A loop tyrosine, flanked in sequence by a phenylalanine and an aspartate, was the landmark of this site on the DUF4377 domain-containing protein from Ruegeria. The binder was a 122-residue nanobody. None of the designs was made or assayed, and all structures and outcomes were computed.

Target sequence: MAVICAFPVPSANAGNDDEKLVFEIAADRVPCVGVAPMQCLVINGEFFYDSIVGYRHFDGQTAKICVLRTKRPAPIPADLGAFLFTRVPCED

Starting nanobody: QVQLQESGGGLVQAGGSLRLSCAASGRILRILSMGWFRQAPGKEREFVAAVRWSSGTTYNADSVKGRFTISRDNAKNTVSLQMNSLKPEDTAVYYCAANVDYRGPLGRKDYWGQGTQVTVSS

The predicted pose of the binder on its target:
């Protein structure tokens, strides 16, 4: 799946929809039931079904990264979640 | 909260058929997919089949392809698994799963049923 992210970030005013999160990513992906059968990252002990802009996971390697969660611009595609996740520096 | 309730499990002879059903209830924002996993005693849980909720596209594990058919009823938030040509190797607890929009930090979450036993005798 070769997706080029070229759409604008929703809402220019960062309100309660934008949130900086710490992702602790388990070393191995696990089979899960996303929109289709997939191998999910395990983040903070939970399955993660989306992708993270700016992060590429290599199986066998744990990671701890910081991510900005923002809303996808409407209309949200039926097969995608409501949020975009973008890797950002952990230190500001 | 989403609850998933399986039904249709039981005992069947090899070569026979069963139909599993799973209904989702509770506060459901948006279902993205539903599907079935199974776990035999002493083994890891494995994927069986899933359906993409919006398009109806289906996916089957290789071990059940051609024998099991997953289908959905959007109006009833129900997924079914038609299991034909059953083999003793299909004996397992079958779990319904759903991936839905969720108001937590990751925005999506799986829900799981309690499981229904399928036993295929030779």
């Amino acid at each position: 799946m070769a997706v080029i992210c070229a759409f604008p970030v929703p809402s220019a005013n960062a309100g309660n929809d934008d949130e900086k999160l710490v992702f602790e990513i388990a070393a191995d992906r696990v089979p899960c039931v996303g929109v289709a059968p997939m191998q999910c990252l395990v983040i903070n002990g939970e399955f993660f079904y989306d992708s993270i802009v700016g992060y590429r996971h290599f199986d066998g390697q744990t990671a701890k990264i910081c991510v900005l969660r923002t809303k996808r611009p409407a209309p949200i595609p039926a097969d995608l979640g409501a949020f975009l996740f973008t890797r950002v520096p952990c230190e500001d | 909260q989403v609850q998933l309730q399986e039904s249709g499990g039981g005992l069947v002879q090899a070569g026979g058929s069963l139909r599993l059903s799973c209904a989702a209830s509770g506060r459901i924002l948006r279902i993205l997919s539903m599907g079935w996993f199974r776990q035999a005693p002493g083994k890891e849980r494995e994927f069986v089949a899933a359906v993409r909720w919006s398009s109806g596209t289906t996916y089957n594990a290789d071990s059940v392809k051609g024998r099991f058919t997953i289908s959905r009823d959007n109006a009833k938030n129900t997924v079914s698994l038609q299991m034909n040509s059953l083999k003793p190797e299909d004996t397992a607890v079958y779990y319904c799963a759903a991936n839905v929009d969720y108001r937590g930090p990751l925005g999506r979450k799986d829900y799981w049923g309690q499981g229904t036993q399928v036993t295929v005798s030779s």

Residues were numbered sequentially along each chain, not by an antibody scheme. In the starting model, the nanobody's third binding loop (CDR3) lay against that tyrosine, target Tyr49, and reached target Phe23 and Phe48. CDR1 and CDR2 met two target stretches, Gly34 to Pro37 and Pro77 to Leu80.

## Mutant 1: Arg30Ile

The predicted binding outcome for Arg30Ile, compared with the starting design, was a loss. In CDR1, Arg30 had hydrogen-bonded to the backbone of target Pro77, Ala78 and Leu80. An isoleucine side chain cannot donate such bonds, which may be why the mutant could not be placed reliably on the target.

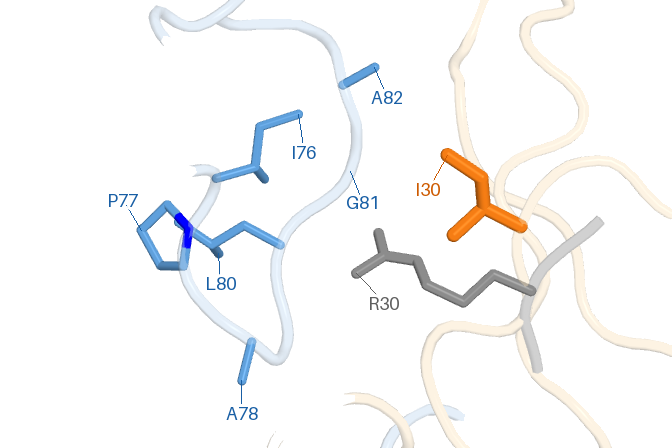
Arg30Ile is shown with the old side chain in gray, the new one in orange, and target residues including Pro77, Ala78 and Leu80 in blue. Each close-up shows one of several predicted models, with close polar atoms joined by dashes; some don't hold up in repeat predictions, and the text doesn't count them.

## Mutant 2: Gly107Asn

In modelled binding, the Gly107Asn mutant underperformed the starting design. This CDR3 glycine had only grazed target Phe83, and with asparagine no dependable complex emerged. The loop may have needed glycine's small size or backbone freedom.

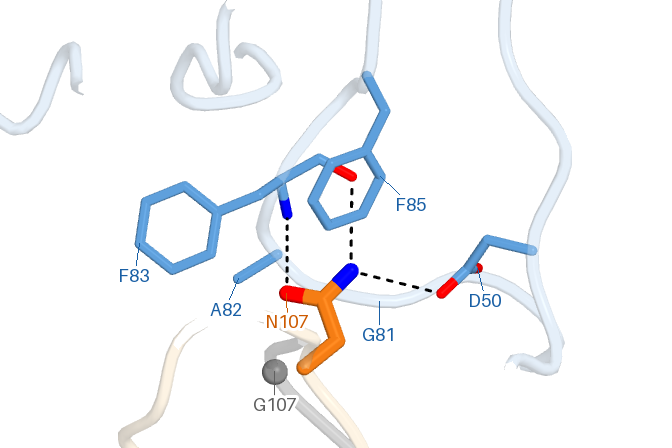
Gly107Asn is shown with target Asp50, Gly81, Ala82, Phe83 and Phe85.

## Mutant 3: Arg52Gly

Arg52Gly seemed to help predicted binding, and this mutant became the best design so far. In CDR2, Arg52 had rested against target Val35 and formed a salt bridge with target Asp79, whereas glycine hardly reached either. Elsewhere, binder Leu106 gained contact with target Ile43. The contacts did not readily explain why giving up a salt bridge was favorable.

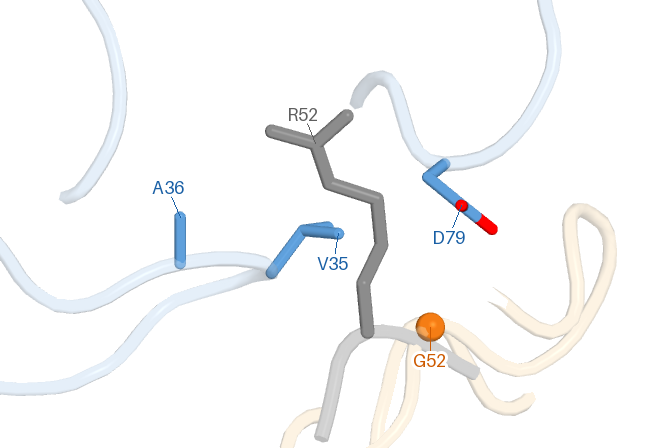
Arg52Gly is shown with target Val35, Ala36 and Asp79.

## Mutant 4: Gly107Tyr

For Gly107Tyr, the computed outcome against the best design so far was a loss. Where glycine had brushed target Phe83, an aromatic ring might have added stacking, but the binding mode became uncertain. Together with the asparagine result, this suggested little tolerance for a side chain at this point in CDR3.

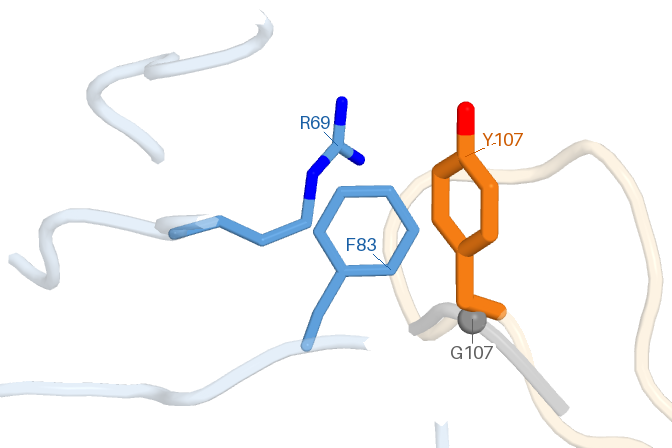
Gly107Tyr is shown with target Arg69 and Phe83.

## Mutant 5: Pro105Arg

The Pro105Arg mutant was predicted to bind less well than the best design so far. Pro105 in CDR3 had leaned on target Leu21, its backbone hydrogen-bonded to target Arg69. The mutant gave no trustworthy arrangement, perhaps because arginine loosened the loop or brought a positive charge near Arg69.

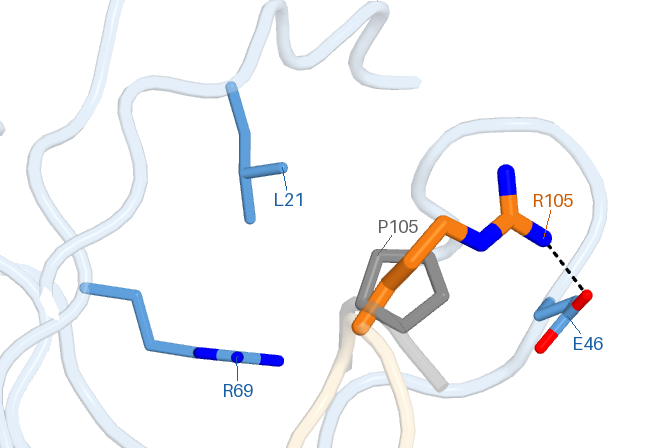
Pro105Arg is shown with target Leu21, Glu46 and Arg69.

## Mutant 6: Leu32Trp/Asp101Arg

Leu32Trp/Asp101Arg appeared to hurt modelled binding relative to the best design so far. Leu32 in CDR1 had lightly touched target Val35, Asp79 and Leu80, and Asp101 in CDR3 had skimmed target Gly81 and Ala82. Added bulk or the reversed charge may have interfered, but the complex was too uncertain to interpret.

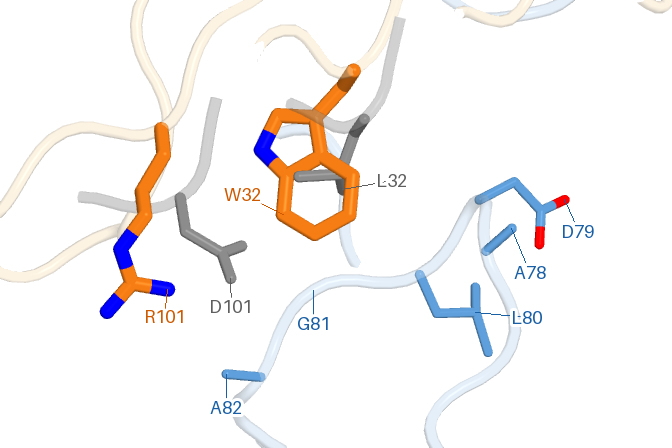
Leu32Trp/Asp101Arg is shown with the target loop from Ala78 to Ala82.

## Mutant 7: Gly52Arg/Arg108Phe/Asp110Met

The predicted outcome for Gly52Arg/Arg108Phe/Asp110Met was a large gain over the best design so far, and all three changes were carried forward. Restored Arg52 regained its contact with target Val35 and its salt bridge with Asp79. In CDR3, Arg108 had lain against target Tyr49, bonded to its backbone and paired with target Asp50. Phe108 instead packed against target Tyr49, Asp50, Leu80 and Gly81. Met110 gave up the aspartate's hydrogen bond to Tyr49 but stayed against that residue and reached target Val33.

Binder Ser54 gained a hydrogen bond to target Asp79, and binder Asp101 engaged target Gly81 and the Ala82 backbone. Binder Gly104, Pro105 and Leu106 lost contacts with target Arg69, Leu21 and Glu46, respectively. Since position 52 had reverted, the advance over the starting design belonged to Arg108Phe/Asp110Met as a pair. Plausibly, nonpolar side chains covered Tyr49 without the cost of stripping water from charged groups.

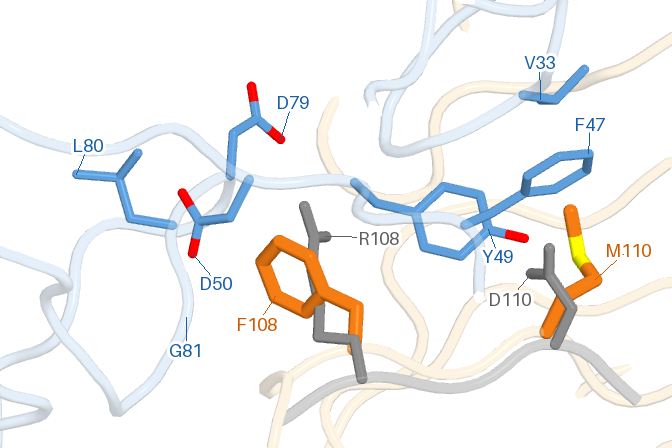
Arg108Phe/Asp110Met is shown with target residues including Val33, Tyr49, Asp50, Leu80 and Gly81.

## Mutant 8: Arg30Leu/Asn99Gln/Leu106Phe

The Arg30Leu/Asn99Gln/Leu106Phe mutant fell far below the best design so far in computed binding. Arg30 had bonded to the backbone of target Leu80. In CDR3, Asn99 had met target Gly34 and Tyr49, and Leu106 had nestled among target Phe23, Ile43 and Phe48. No convincing complex remained. A missing donor at 30 or crowding at 99 or 106 could each have contributed.

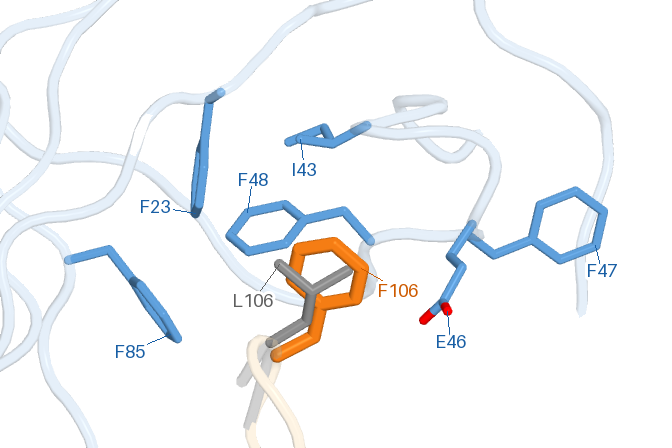
Leu106Phe is shown with target residues including Phe23, Ile43 and Phe48.

## Mutant 9: Leu32Lys/Asp101Asn/Gly104Met

Leu32Lys/Asp101Asn/Gly104Met seemed to hurt predicted binding severely against the best design so far. Leu32 had contacted target Val35, Asp101 had met target Gly81 and bonded to the Ala82 backbone, and Gly104 in CDR3 had just reached target Arg69 and Phe83. The mutant's placement was unresolved. A charge beside valine, a neutralized aspartate and a bulkier loop were all possible causes.

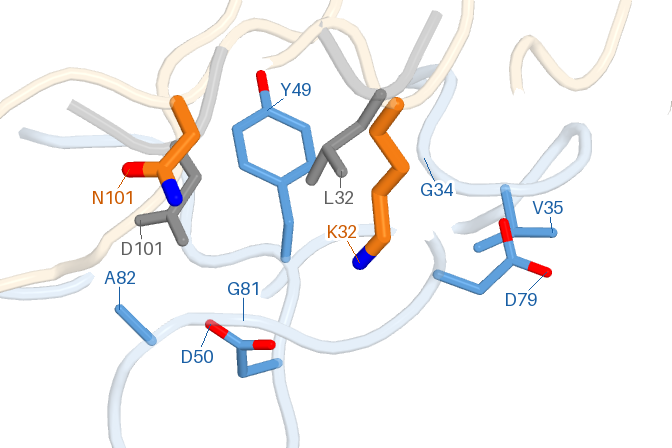
Leu32Lys/Asp101Asn is shown with target residues including Val35, Gly81 and Ala82.

## Mutant 10: Tyr59Glu

With the best design so far as the comparison, the modelled outcome for Tyr59Glu was a large loss. The CDR2 tyrosine had covered target Ala36 and Pro37, whereas glutamate scarcely met Pro37. Binder Asn99 also lost its contact with target Tyr49. This nonpolar patch probably suited a broad ring much better than a carboxylate.

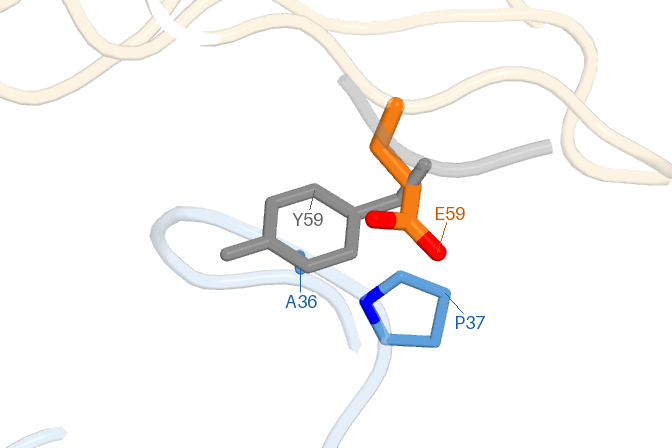
Tyr59Glu is shown with target Ala36 and Pro37.

## Mutant 11: Asn99Leu/Tyr102Asp

The Asn99Leu/Tyr102Asp mutant outperformed the best design so far in predicted binding, and both CDR3 changes were kept. Leu99 retained the contacts with target Gly34 and Tyr49 and added Val35, while position 102 made no consistent contact before or after. Binder Leu106 lost target Ile43, and binder Met110 lost target Val33. Better nonpolar packing by leucine was a reasonable explanation, though an indirect effect of Asp102 could not be excluded.

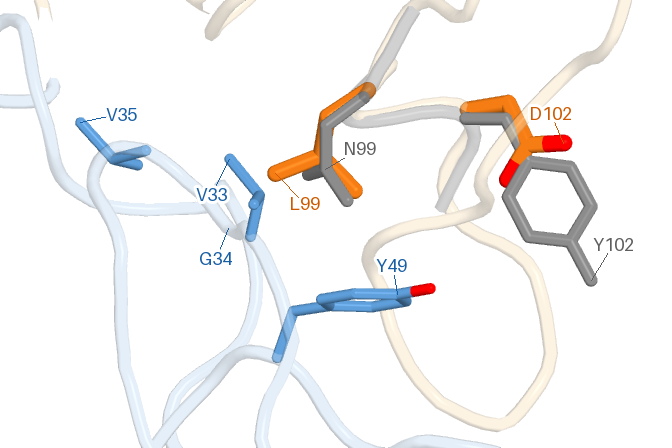
Asn99Leu/Tyr102Asp is shown with target Val33, Gly34, Val35 and Tyr49.

## Mutant 12: Leu99Asn/Phe108Arg/Met110Asp

Leu99Asn/Phe108Arg/Met110Asp, which restored three starting residues, appeared to weaken computed binding relative to the best design so far. Asn99 kept target Gly34 but lost Val35 and Tyr49. Arg108 formed a salt bridge with target Asp50 and bonded to the Asp79 backbone, Asp110 hydrogen-bonded to target Tyr49, and binder Leu106 regained target Ile43. That these contacts did not compensate again suggested a preference for nonpolar partners around Tyr49.

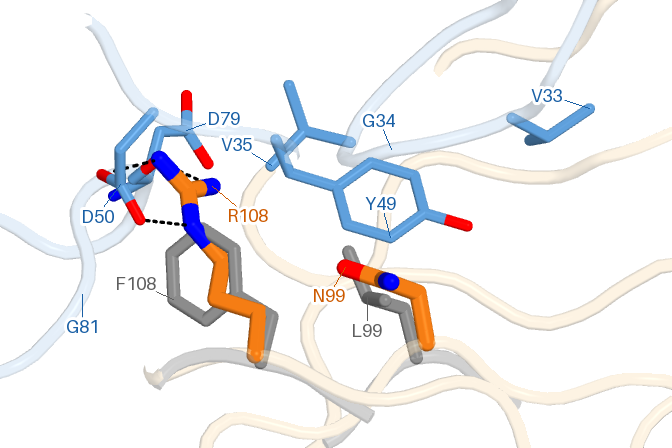
Leu99Asn/Phe108Arg is shown with target residues including Gly34, Tyr49, Asp50 and Asp79.

## Mutant 13: Ile28Thr/Arg30Ser/Leu99Gly

For Ile28Thr/Arg30Ser/Leu99Gly, the predicted result was a heavy loss against the best design so far. Ile28 in CDR1 had made no lasting contact, Arg30 had bonded to the target Leu80 backbone, and Leu99 had covered target Gly34, Val35 and Tyr49. The mutant found no well-defined position. Serine may have been too short and glycine may have left a gap, but the effects were not separated.

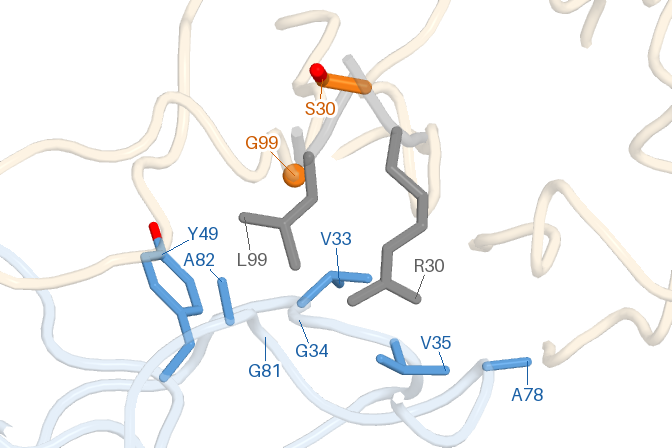
Arg30Ser/Leu99Gly is shown with target residues including Gly34, Val35, Tyr49 and Ala78.

## Mutant 14: Arg30Lys

The modelled binding of the Arg30Lys mutant paralleled that of the best design so far, and the change was not kept. Lysine preserved the bond to the target Leu80 backbone, added bonds to the Pro77 and Ala78 backbone, and rested on Ala78, while binder Leu99 lost target Val35. Set beside the isoleucine result, this implied that a long, positively charged donor was what mattered here.

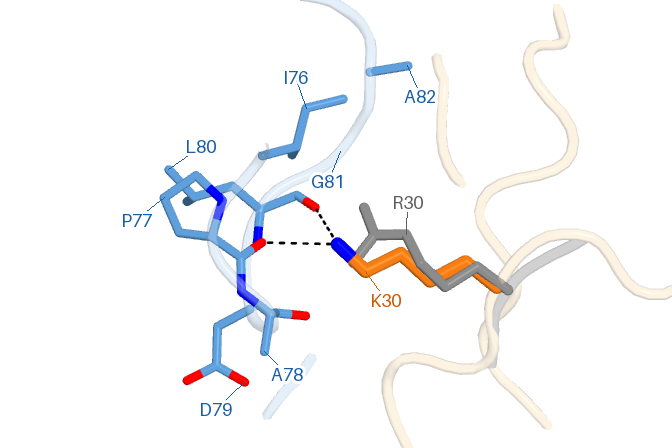
Arg30Lys is shown with the target loop from Ile76 to Ala82.

## Mutant 15: Tyr59Phe/Leu99Tyr/Leu106Arg

Tyr59Phe/Leu99Tyr/Leu106Arg looked very damaging to predicted binding beside the best design so far. Tyr59 had lain on target Ala36 and Pro37, Leu99 on target Gly34, Val35 and Tyr49, and Leu106 on target Phe23 and Phe48. No reliable complex was obtained. A charge among the phenylalanines or excess bulk at 99 seemed likelier causes than the lost hydroxyl at 59, though none was tried alone.

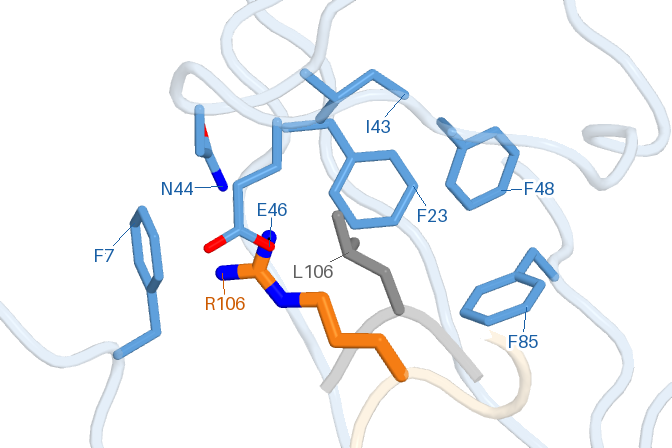
Leu106Arg is shown with target residues including Phe23, Ile43, Glu46 and Phe48.

## Mutant 16: Leu32Ala

The computed outcome for Leu32Ala was essentially a tie with the best design so far, which kept its leucine. Alanine made only glancing contact with target Val35, where leucine had packed, and binder Leu99 also lost Val35. The leucine's packing at position 32 therefore appeared dispensable.

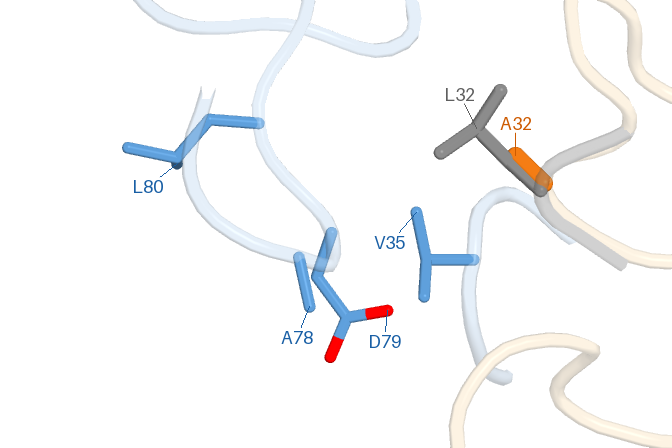
Leu32Ala is shown with target Val35, Ala78, Asp79 and Leu80.

## The final design and the target's preferences

The best design overall was mutant 11, which carried Asn99Leu/Tyr102Asp/Arg108Phe/Asp110Met. It was predicted to bind far better than the starting nanobody, through a confidently modelled interface.

Final sequence: QVQLQESGGGLVQAGGSLRLSCAASGRILRILSMGWFRQAPGKEREFVAAVRWSSGTTYNADSVKGRFTISRDNAKNTVSLQMNSLKPEDTAVYYCAALVDDRGPLGFKMYWGQGTQVTVSS

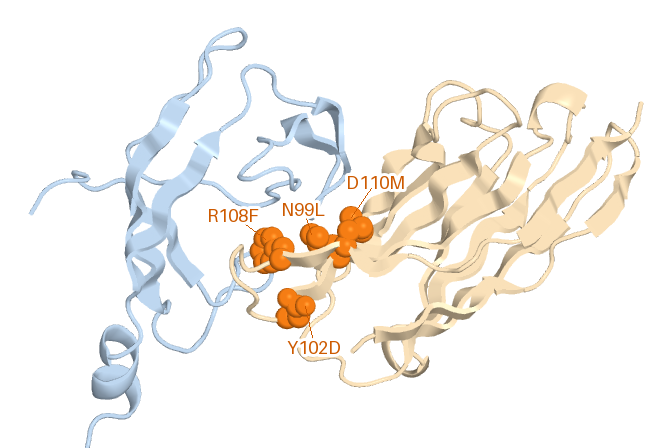
The final complex is shown with the target in pale blue, the binder in pale orange, and side chains that differ from the start as orange spheres.

The predictions favored nonpolar cover around target Tyr49, supplied by binder Leu99, Phe108 and Met110, even at the price of a salt bridge to target Asp50. That evidence came from grouped changes. The favored design also held the ring of Tyr59 over target Ala36 and Pro37, Leu106 against target Phe23 and Phe48, and framework Phe37 and Phe47 against target Val33.

At the target backbone around Leu80, the predictions favored a long cationic donor, arginine or lysine, at binder position 30. Binder Arg52 and Ser54 engaged target Asp79, and binder Asp101 the target Ala82 backbone, although glycine at 52 was preferred in the starting background. Position 32 accepted alanine as readily as leucine.

The predictions argued against isoleucine at binder position 30, glutamate at 59, arginine in place of Pro105, and asparagine or tyrosine in place of Gly107. Less certainly, because they were seen only in combinations, they disfavored tryptophan or lysine at 32, glycine, glutamine or tyrosine at 99, replacing Asp101 or Gly104, and phenylalanine or arginine at 106.